Client: A tryptophan sits at the heart of this site on a cyclophilin TM1367-like domain-containing protein from the TACK group.
The target is: MKRLRVYTKATGFVEIELLYDRNPKTVNAVLRVLPIESMALRWGDEVYFEVPVYIEKENAQEIVEKGDVAYWDTGHCICIFFGPTPATMRDEIRAAEPVNVFGRVIGDPEVFRRVRSGDKIRLELVRS
The starting nanobody is: EVQLVESGGGLVQAGGSLRLSCVASGIDISLNTLAWYRQPPGNERDWVATILLRVAIYADSVKGRFTVSRDNAKNTLYLQMNSLEPEDTATYYCWDFSNRIWGQGTLVTVSS

Folding the sequences together gives this model.
Amino acid sequence: MKRLRVYTKATGFVEIELLYDRNPKTVNAVLRVLPIESMALRWGDEVYFEVPVYIEKENAQEIVEKGDVAYWDTGHCICIFFGPTPATMRDEIRAAEPVNVFGRVIGDPEVFRRVRSGDKIRLELVRS
Amino acid sequence: EVQLVESGGGLVQAGGSLRLSCVASGIDISLNTLAWYRQPPGNERDWVATILLRVAIYADSVKGRFTVSRDNAKNTLYLQMNSLEPEDTATYYCWDFSNRIWGQGTLVTVSS
Repeated sequence: MKRLRVYTKATGFVEIELLYDRNPKTVNAVLRVLPIESMALRWGDEVYFEVPVYIEKENAQEIVEKGDVAYWDTGHCICIFFGPTPATMRDEIRAAEPVNVFGRVIGDPEVFRRVRSGDKIRLELVRS
Repeated sequence: EVQLVESGGGLVQAGGSLRLSCVASGIDISLNTLAWYRQPPGNERDWVATILLRVAIYADSVKGRFTVSRDNAKNTLYLQMNSLEPEDTATYYCWDFSNRIWGQGTLVTVSS
């Protein structure tokens, strides 16, 4: 079973399990472009970063769970959710638009609160 | 020494239009996520609109009526507000997610 890890100076390495059954085309598209080096941006309790992935909405959803890792097709970004965003209405976690959830953070996603806009971010395959 | 300064608020009749500006200094708005929020009298601040990278995103209550844009050369974020309604009455604020800085706000009053 393949895993990813994401690295920033603020968080260190954080592992991500892949959710093949949710959005398999998205998983495969992301795997094909690894490693990814990018620049993190914040939007409430969301970190997002531009990636060289150019696919459409698959089984996209607007309401996500804490720790979900998703692909946002409009912005060509990977998004990591760890709490409410500006679009959130109650105690939900709501993406700006429906997103393809393809992964889940292993461990405590609250570590992403340390990430600031402009931080370097790297996504890579965990070797077995 | 990051500063956000909003302007363009005022009194407007229902159905009218108004354009707000948020001039930033101490940051580069092309590298930061800024947002418009509003605080109706006696209420909490609500998110209105954001540009995420190159994509404008809106709260449902303002979609189709408001347009967010920016001028990177002037380091300025704009909010064009059309078809204004009395429930749009609020103090409008610019917010920088990275530095956690609010502007001073600009009051918009929409009369019926």
How do they meet?

Consultant: Numbering each chain sequentially, that tryptophan is target W43, touched by binder W47 in the framework, T50 and L52 in CDR2, and F97 in CDR3. Every structure and change in binding here is predicted, not measured. Each mutant is compared with the template, the best design so far.

Client: Binder S98 in CDR3 hydrogen-bonds to target R116 and S117. What does S98N do to complex formation?

Consultant: It is predicted to be disfavoured, so the template stays. The mutant has no reliable placement, leaving no contacts to explain why.

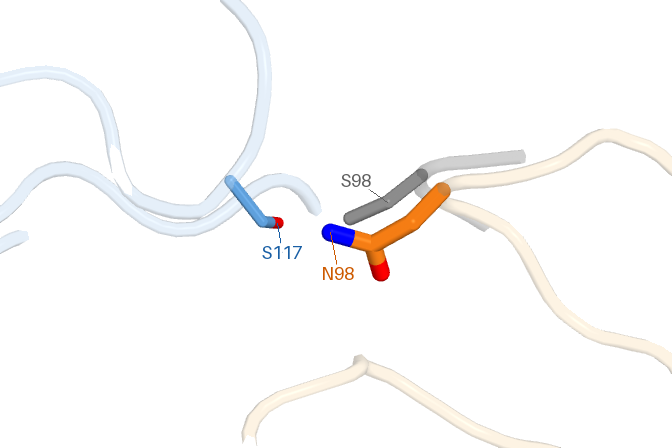
S98N beside target S117, with the old side chain gray, the new one orange and target residues blue. Dashes in these pictures mark polar contacts in a single prediction; some don't hold up in repeat predictions, and the text doesn't count them.

Client: Would S98D, replacing the same serine, disrupt binding?

Consultant: No, predicted binding improves, and this becomes the template. D98 hydrogen-bonds to target S117, including its backbone. A carboxylate may suit those donors.

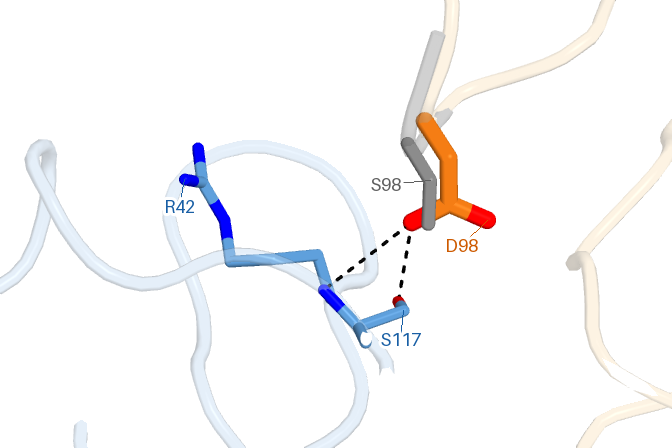
S98D with target R42 and S117.

Client: Binder L53 in CDR2 rests against target L41, Y48 and E50. What would you anticipate from L53Y?

Consultant: A decline in predicted binding, so leucine stays. No dependable pose emerges; the ring may be too bulky here.

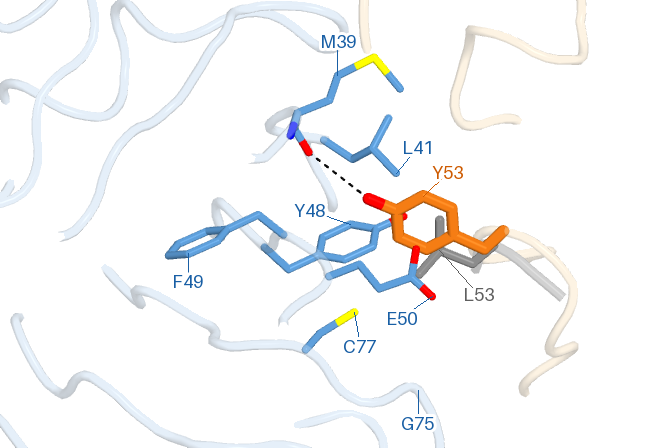
L53Y among target residues including L41, Y48 and E50.

Client: Binder V55 in CDR2 touches target W72 and T74, while D98 bonds to target S117. Is binding worse or better with V55D/D98K?

Consultant: Much worse in the prediction, with no settled pose. Charge against a tryptophan could be costly, as could reversing the charge at 98, but the effects cannot be separated.

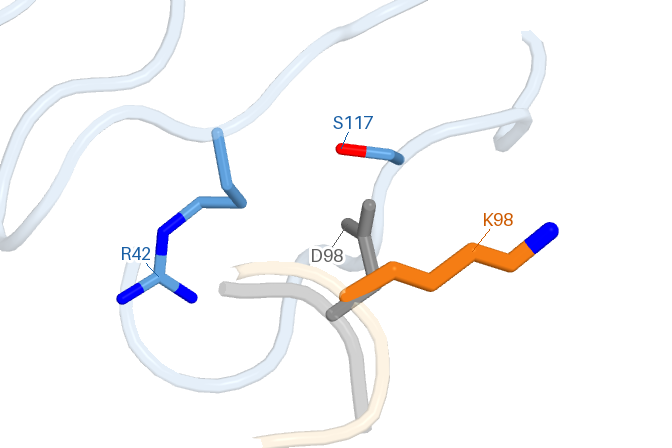
D98K laid onto the template's pose, near target R42 and S117.

Client: Binder I57 in CDR2 contacts target W43 and A96. Explain what I57V does.

Consultant: It enhances modelled binding and is carried forward. V57 lies against target A96 and E97. Perhaps one less carbon fits more comfortably while keeping the branched, nonpolar shape.

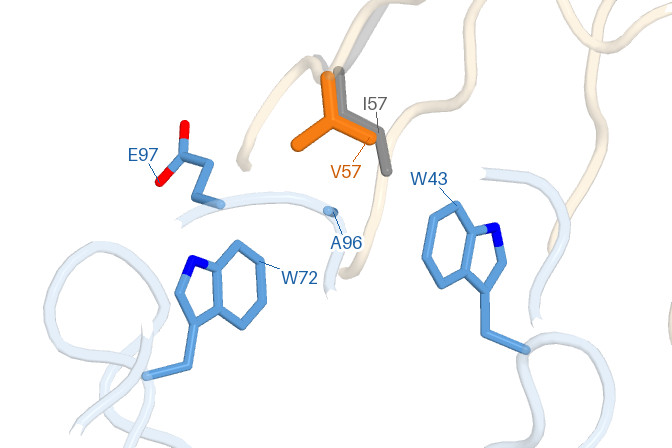
I57V with target W43, W72, A96 and E97.

Client: In CDR2, L52 touches target W43, Y48 and W72, L53 meets target L41, Y48 and E50, and R54 forms a salt bridge with that E50. How does L52V/L53H/R54N affect complex formation?

Consultant: It is predicted to be strongly disfavoured, with no trustworthy pose. Changing both leucines and removing the charge probably sacrifices packing and attraction, though no single mutation can be blamed.

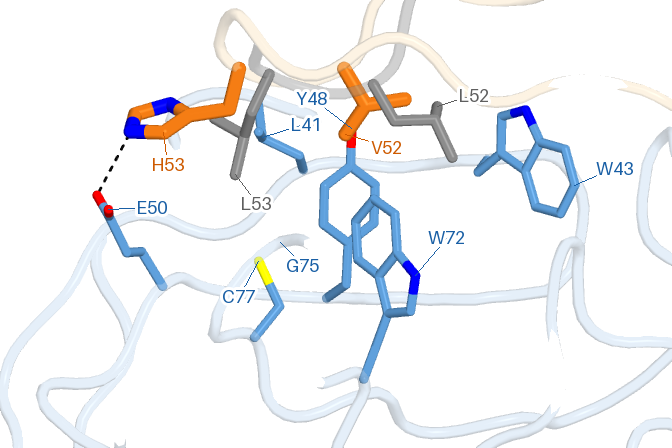
L52V and L53H among target residues including W43, Y48, E50 and W72.

Client: Binder F97 sits against target W43 and P86. Would F97W disrupt binding?

Consultant: Yes, binding is expected to weaken. W97 touches target G44 and P86 but loses W43, suggesting that the larger ring fits less well.

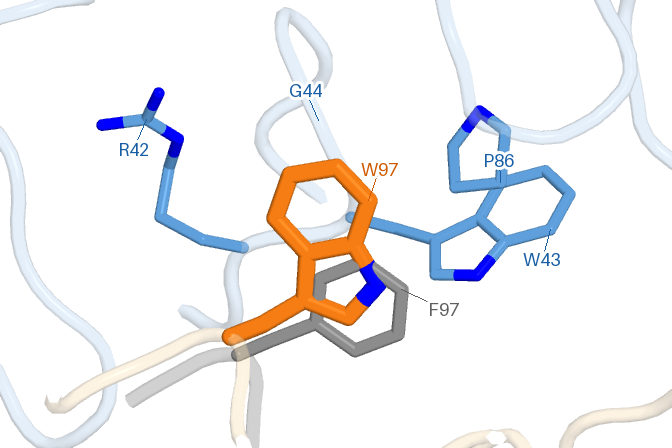
F97W with target R42, W43, G44 and P86.

Client: Binder V57 contacts target A96 and E97. What do you anticipate from V57R?

Consultant: A steep predicted decline, and the placement becomes uncertain. Despite the nearby glutamate, a long, charged side chain seems unsuited to this spot.

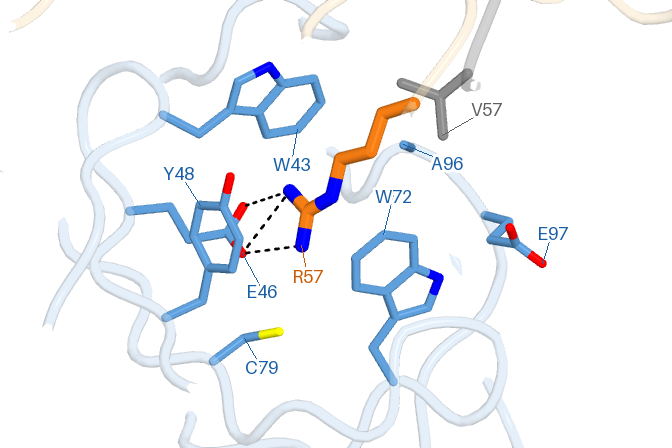
V57R among target residues including W43, W72, A96 and E97.

Client: Binder F97 still meets target W43 and P86, while N99 in CDR3 has no steady partner. Is F97D/N99D worse or better?

Consultant: Better, as computed, and both mutations enter the template. D97 only grazes target R42, and D99 makes no lasting contact, so the contacts don't explain the gain.

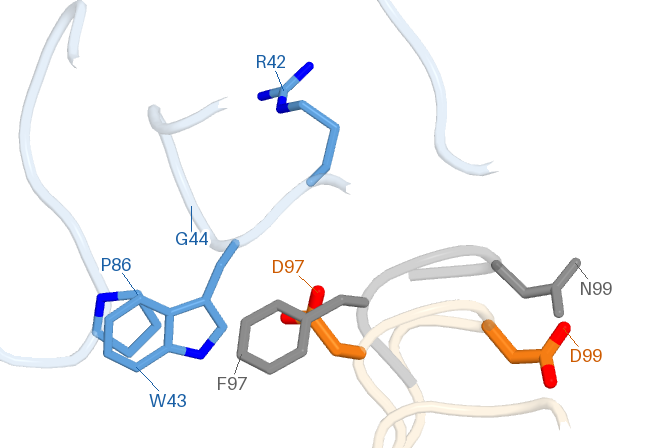
F97D/N99D with target R42, W43, G44 and P86.

Client: Binder A56 in CDR2, D97 and D98 now just brush target E97, R42 and S117, respectively. Explain what A56P/D97F/D98N does.

Consultant: It greatly enhances predicted binding and becomes the template. F97 nestles against target W43, G44 and P86. N98 touches and hydrogen-bonds to target R116 and S117, while P56 has no steady contact. Elsewhere, binder T33 gains hydrogen bonds to target Y48 and the R42 backbone, and binder T50 to W43. Binder L53 and V57 lose their packing against target Y48 and E97, respectively.

The restored ring may help, and proline may stiffen CDR2, but neither is isolated. Asparagine at 98 is unfavourable in the starting design, so its value probably depends on its neighbours.

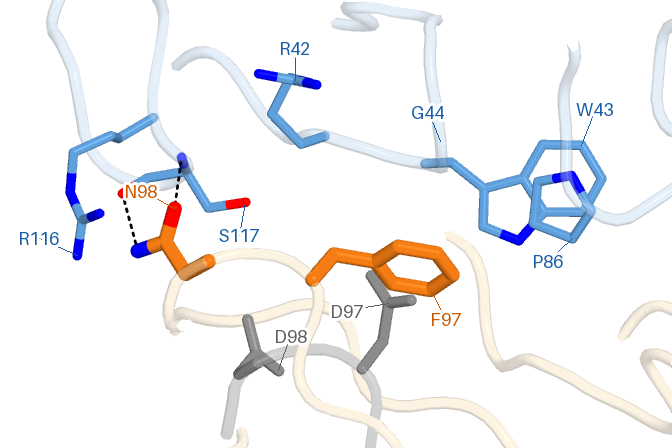
D97F/D98N with target R42, W43, G44, P86, R116 and S117.

Client: Binder L52 lies among target W43, Y48 and W72. What is the outlook for complex formation with L52G?

Consultant: It is predicted to be heavily disfavoured, with no convincing pose. Glycine presumably leaves a gap between the aromatic rings and loosens the loop.

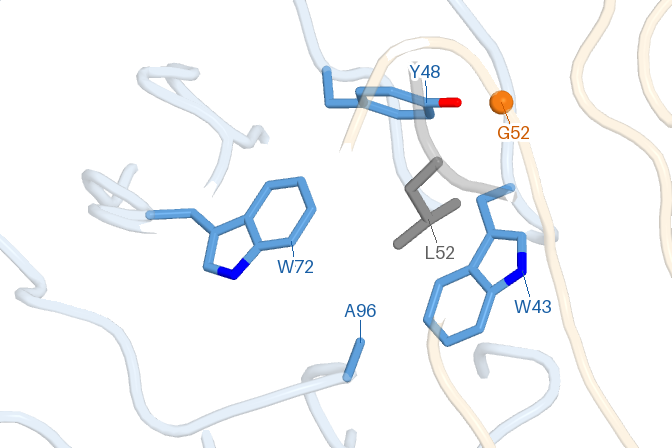
L52G laid onto the template's pose, with target W43, Y48, W72 and A96.

Client: Binder L53 touches target L41 and E50 and makes a backbone hydrogen bond to Y48; binder N98 engages target R116 and S117. Would L53V/N98R disrupt binding?

Consultant: Yes, severely, by prediction. V53 touches target Y48 and E50 but loses L41, and R98 keeps target S117 but loses R116. Binder R100 also comes close to target R42. Lost contacts and repulsion may both contribute.

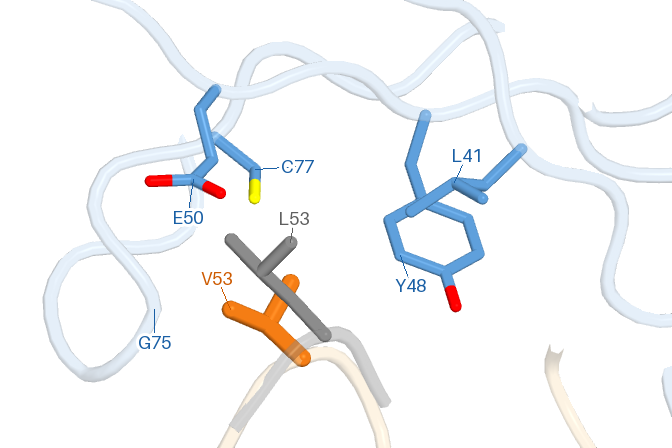
L53V with target L41, Y48, E50, G75 and C77.

Client: Binder T33 in CDR1 hydrogen-bonds to target Y48 and the R42 backbone. What would you expect from T33F?

Consultant: A large drop in modelled binding, without a reliable pose. Phenylalanine lacks the hydroxyl for such bonds and probably crowds the site.

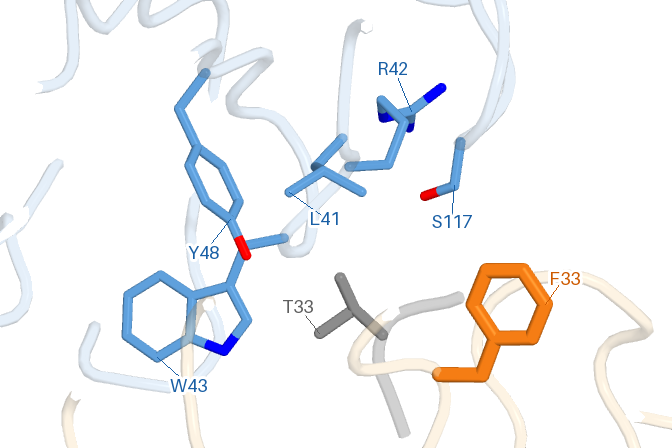
T33F with target L41, R42, W43, Y48 and S117.

Client: Binder D28 and L34 in CDR1 have no steady target contact, while D99 in this template forms a salt bridge with target R116. Is D28T/L34V/D99N worse or better?

Consultant: Worse, in the prediction. None of the new residues holds a target contact. Losing the salt bridge is a plausible cause, though the CDR1 mutations could act indirectly.

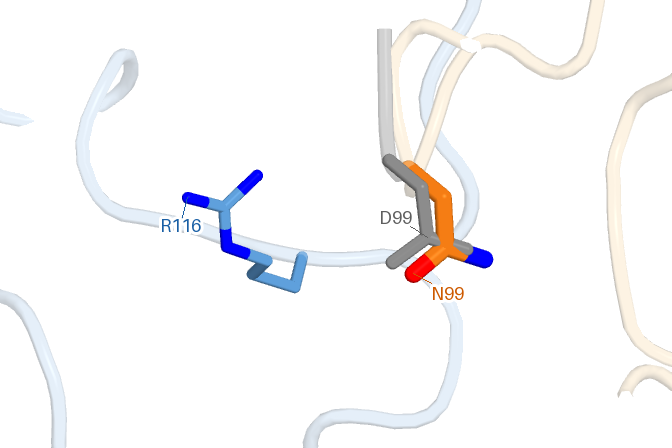
D99N beside target R116.

Client: Explain what D99T alone does, replacing that same partner of target R116.

Consultant: It sharply impairs predicted binding. T99 finds no steady partner, and this single mutation supports the idea that the charge pair matters.

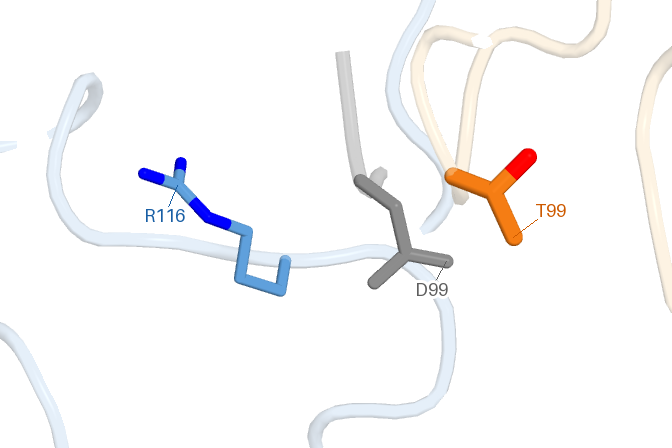
D99T beside target R116.

Client: Binder V57 now rests against target A96. How does V57D affect complex formation?

Consultant: It is predicted to be strongly disfavoured, with no clear placement. Both charges fare badly here, which suggests a preference for a compact, nonpolar side chain.

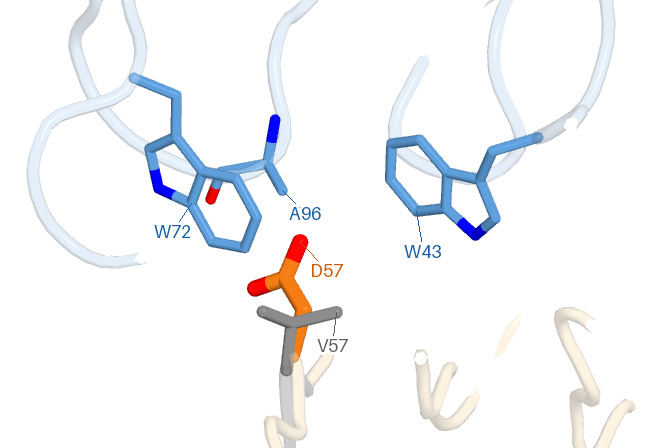
V57D laid onto the template's pose, with target W43, W72 and A96.

Client: Which design comes out best overall?

Consultant: The one carrying A56P/I57V/S98N/N99D, which has a confidently modelled interface and is predicted to bind far better than the start.
Its sequence is: EVQLVESGGGLVQAGGSLRLSCVASGIDISLNTLAWYRQPPGNERDWVATILLRVPVYADSVKGRFTVSRDNAKNTLYLQMNSLEPEDTATYYCWDFNDRIWGQGTLVTVSS

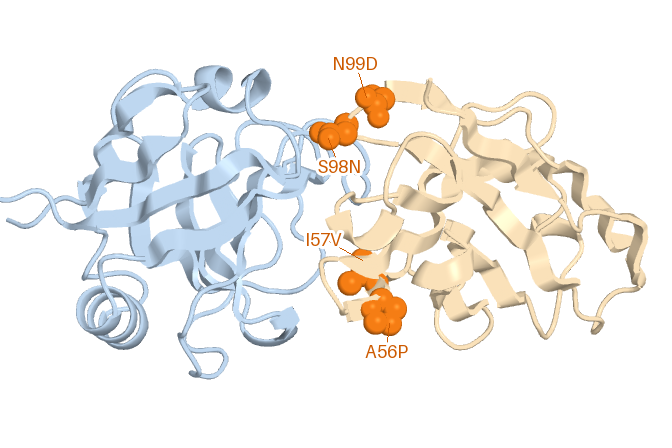
The whole final complex, with the target pale blue, the binder pale orange and side chains that differ from the start as orange spheres.

Client: So what does this target want from a binder?

Consultant: The predictions favour nonpolar cover for target W43, Y48 and W72, supplied by binder W47, L52, V55 and F97, with leucine at 53 reaching target L41 and a small valine at 57 against target A96. Small polar residues add hydrogen bonds: binder T33 to target R42 and Y48, T50 to target W43 and, in this loop context, N98 to target R116 and S117. Salt bridges join binder R54 to target E50 and binder D99 to target R116. The roles of W47 and T50 rest on modelled contacts alone, and R54, V55 and P56 are never varied singly.

The predictions disfavour charge at binder position 57, large rings at 33 or 53, tryptophan at 97, glycine at 52, and removing the aspartate at 99 once it pairs with target R116.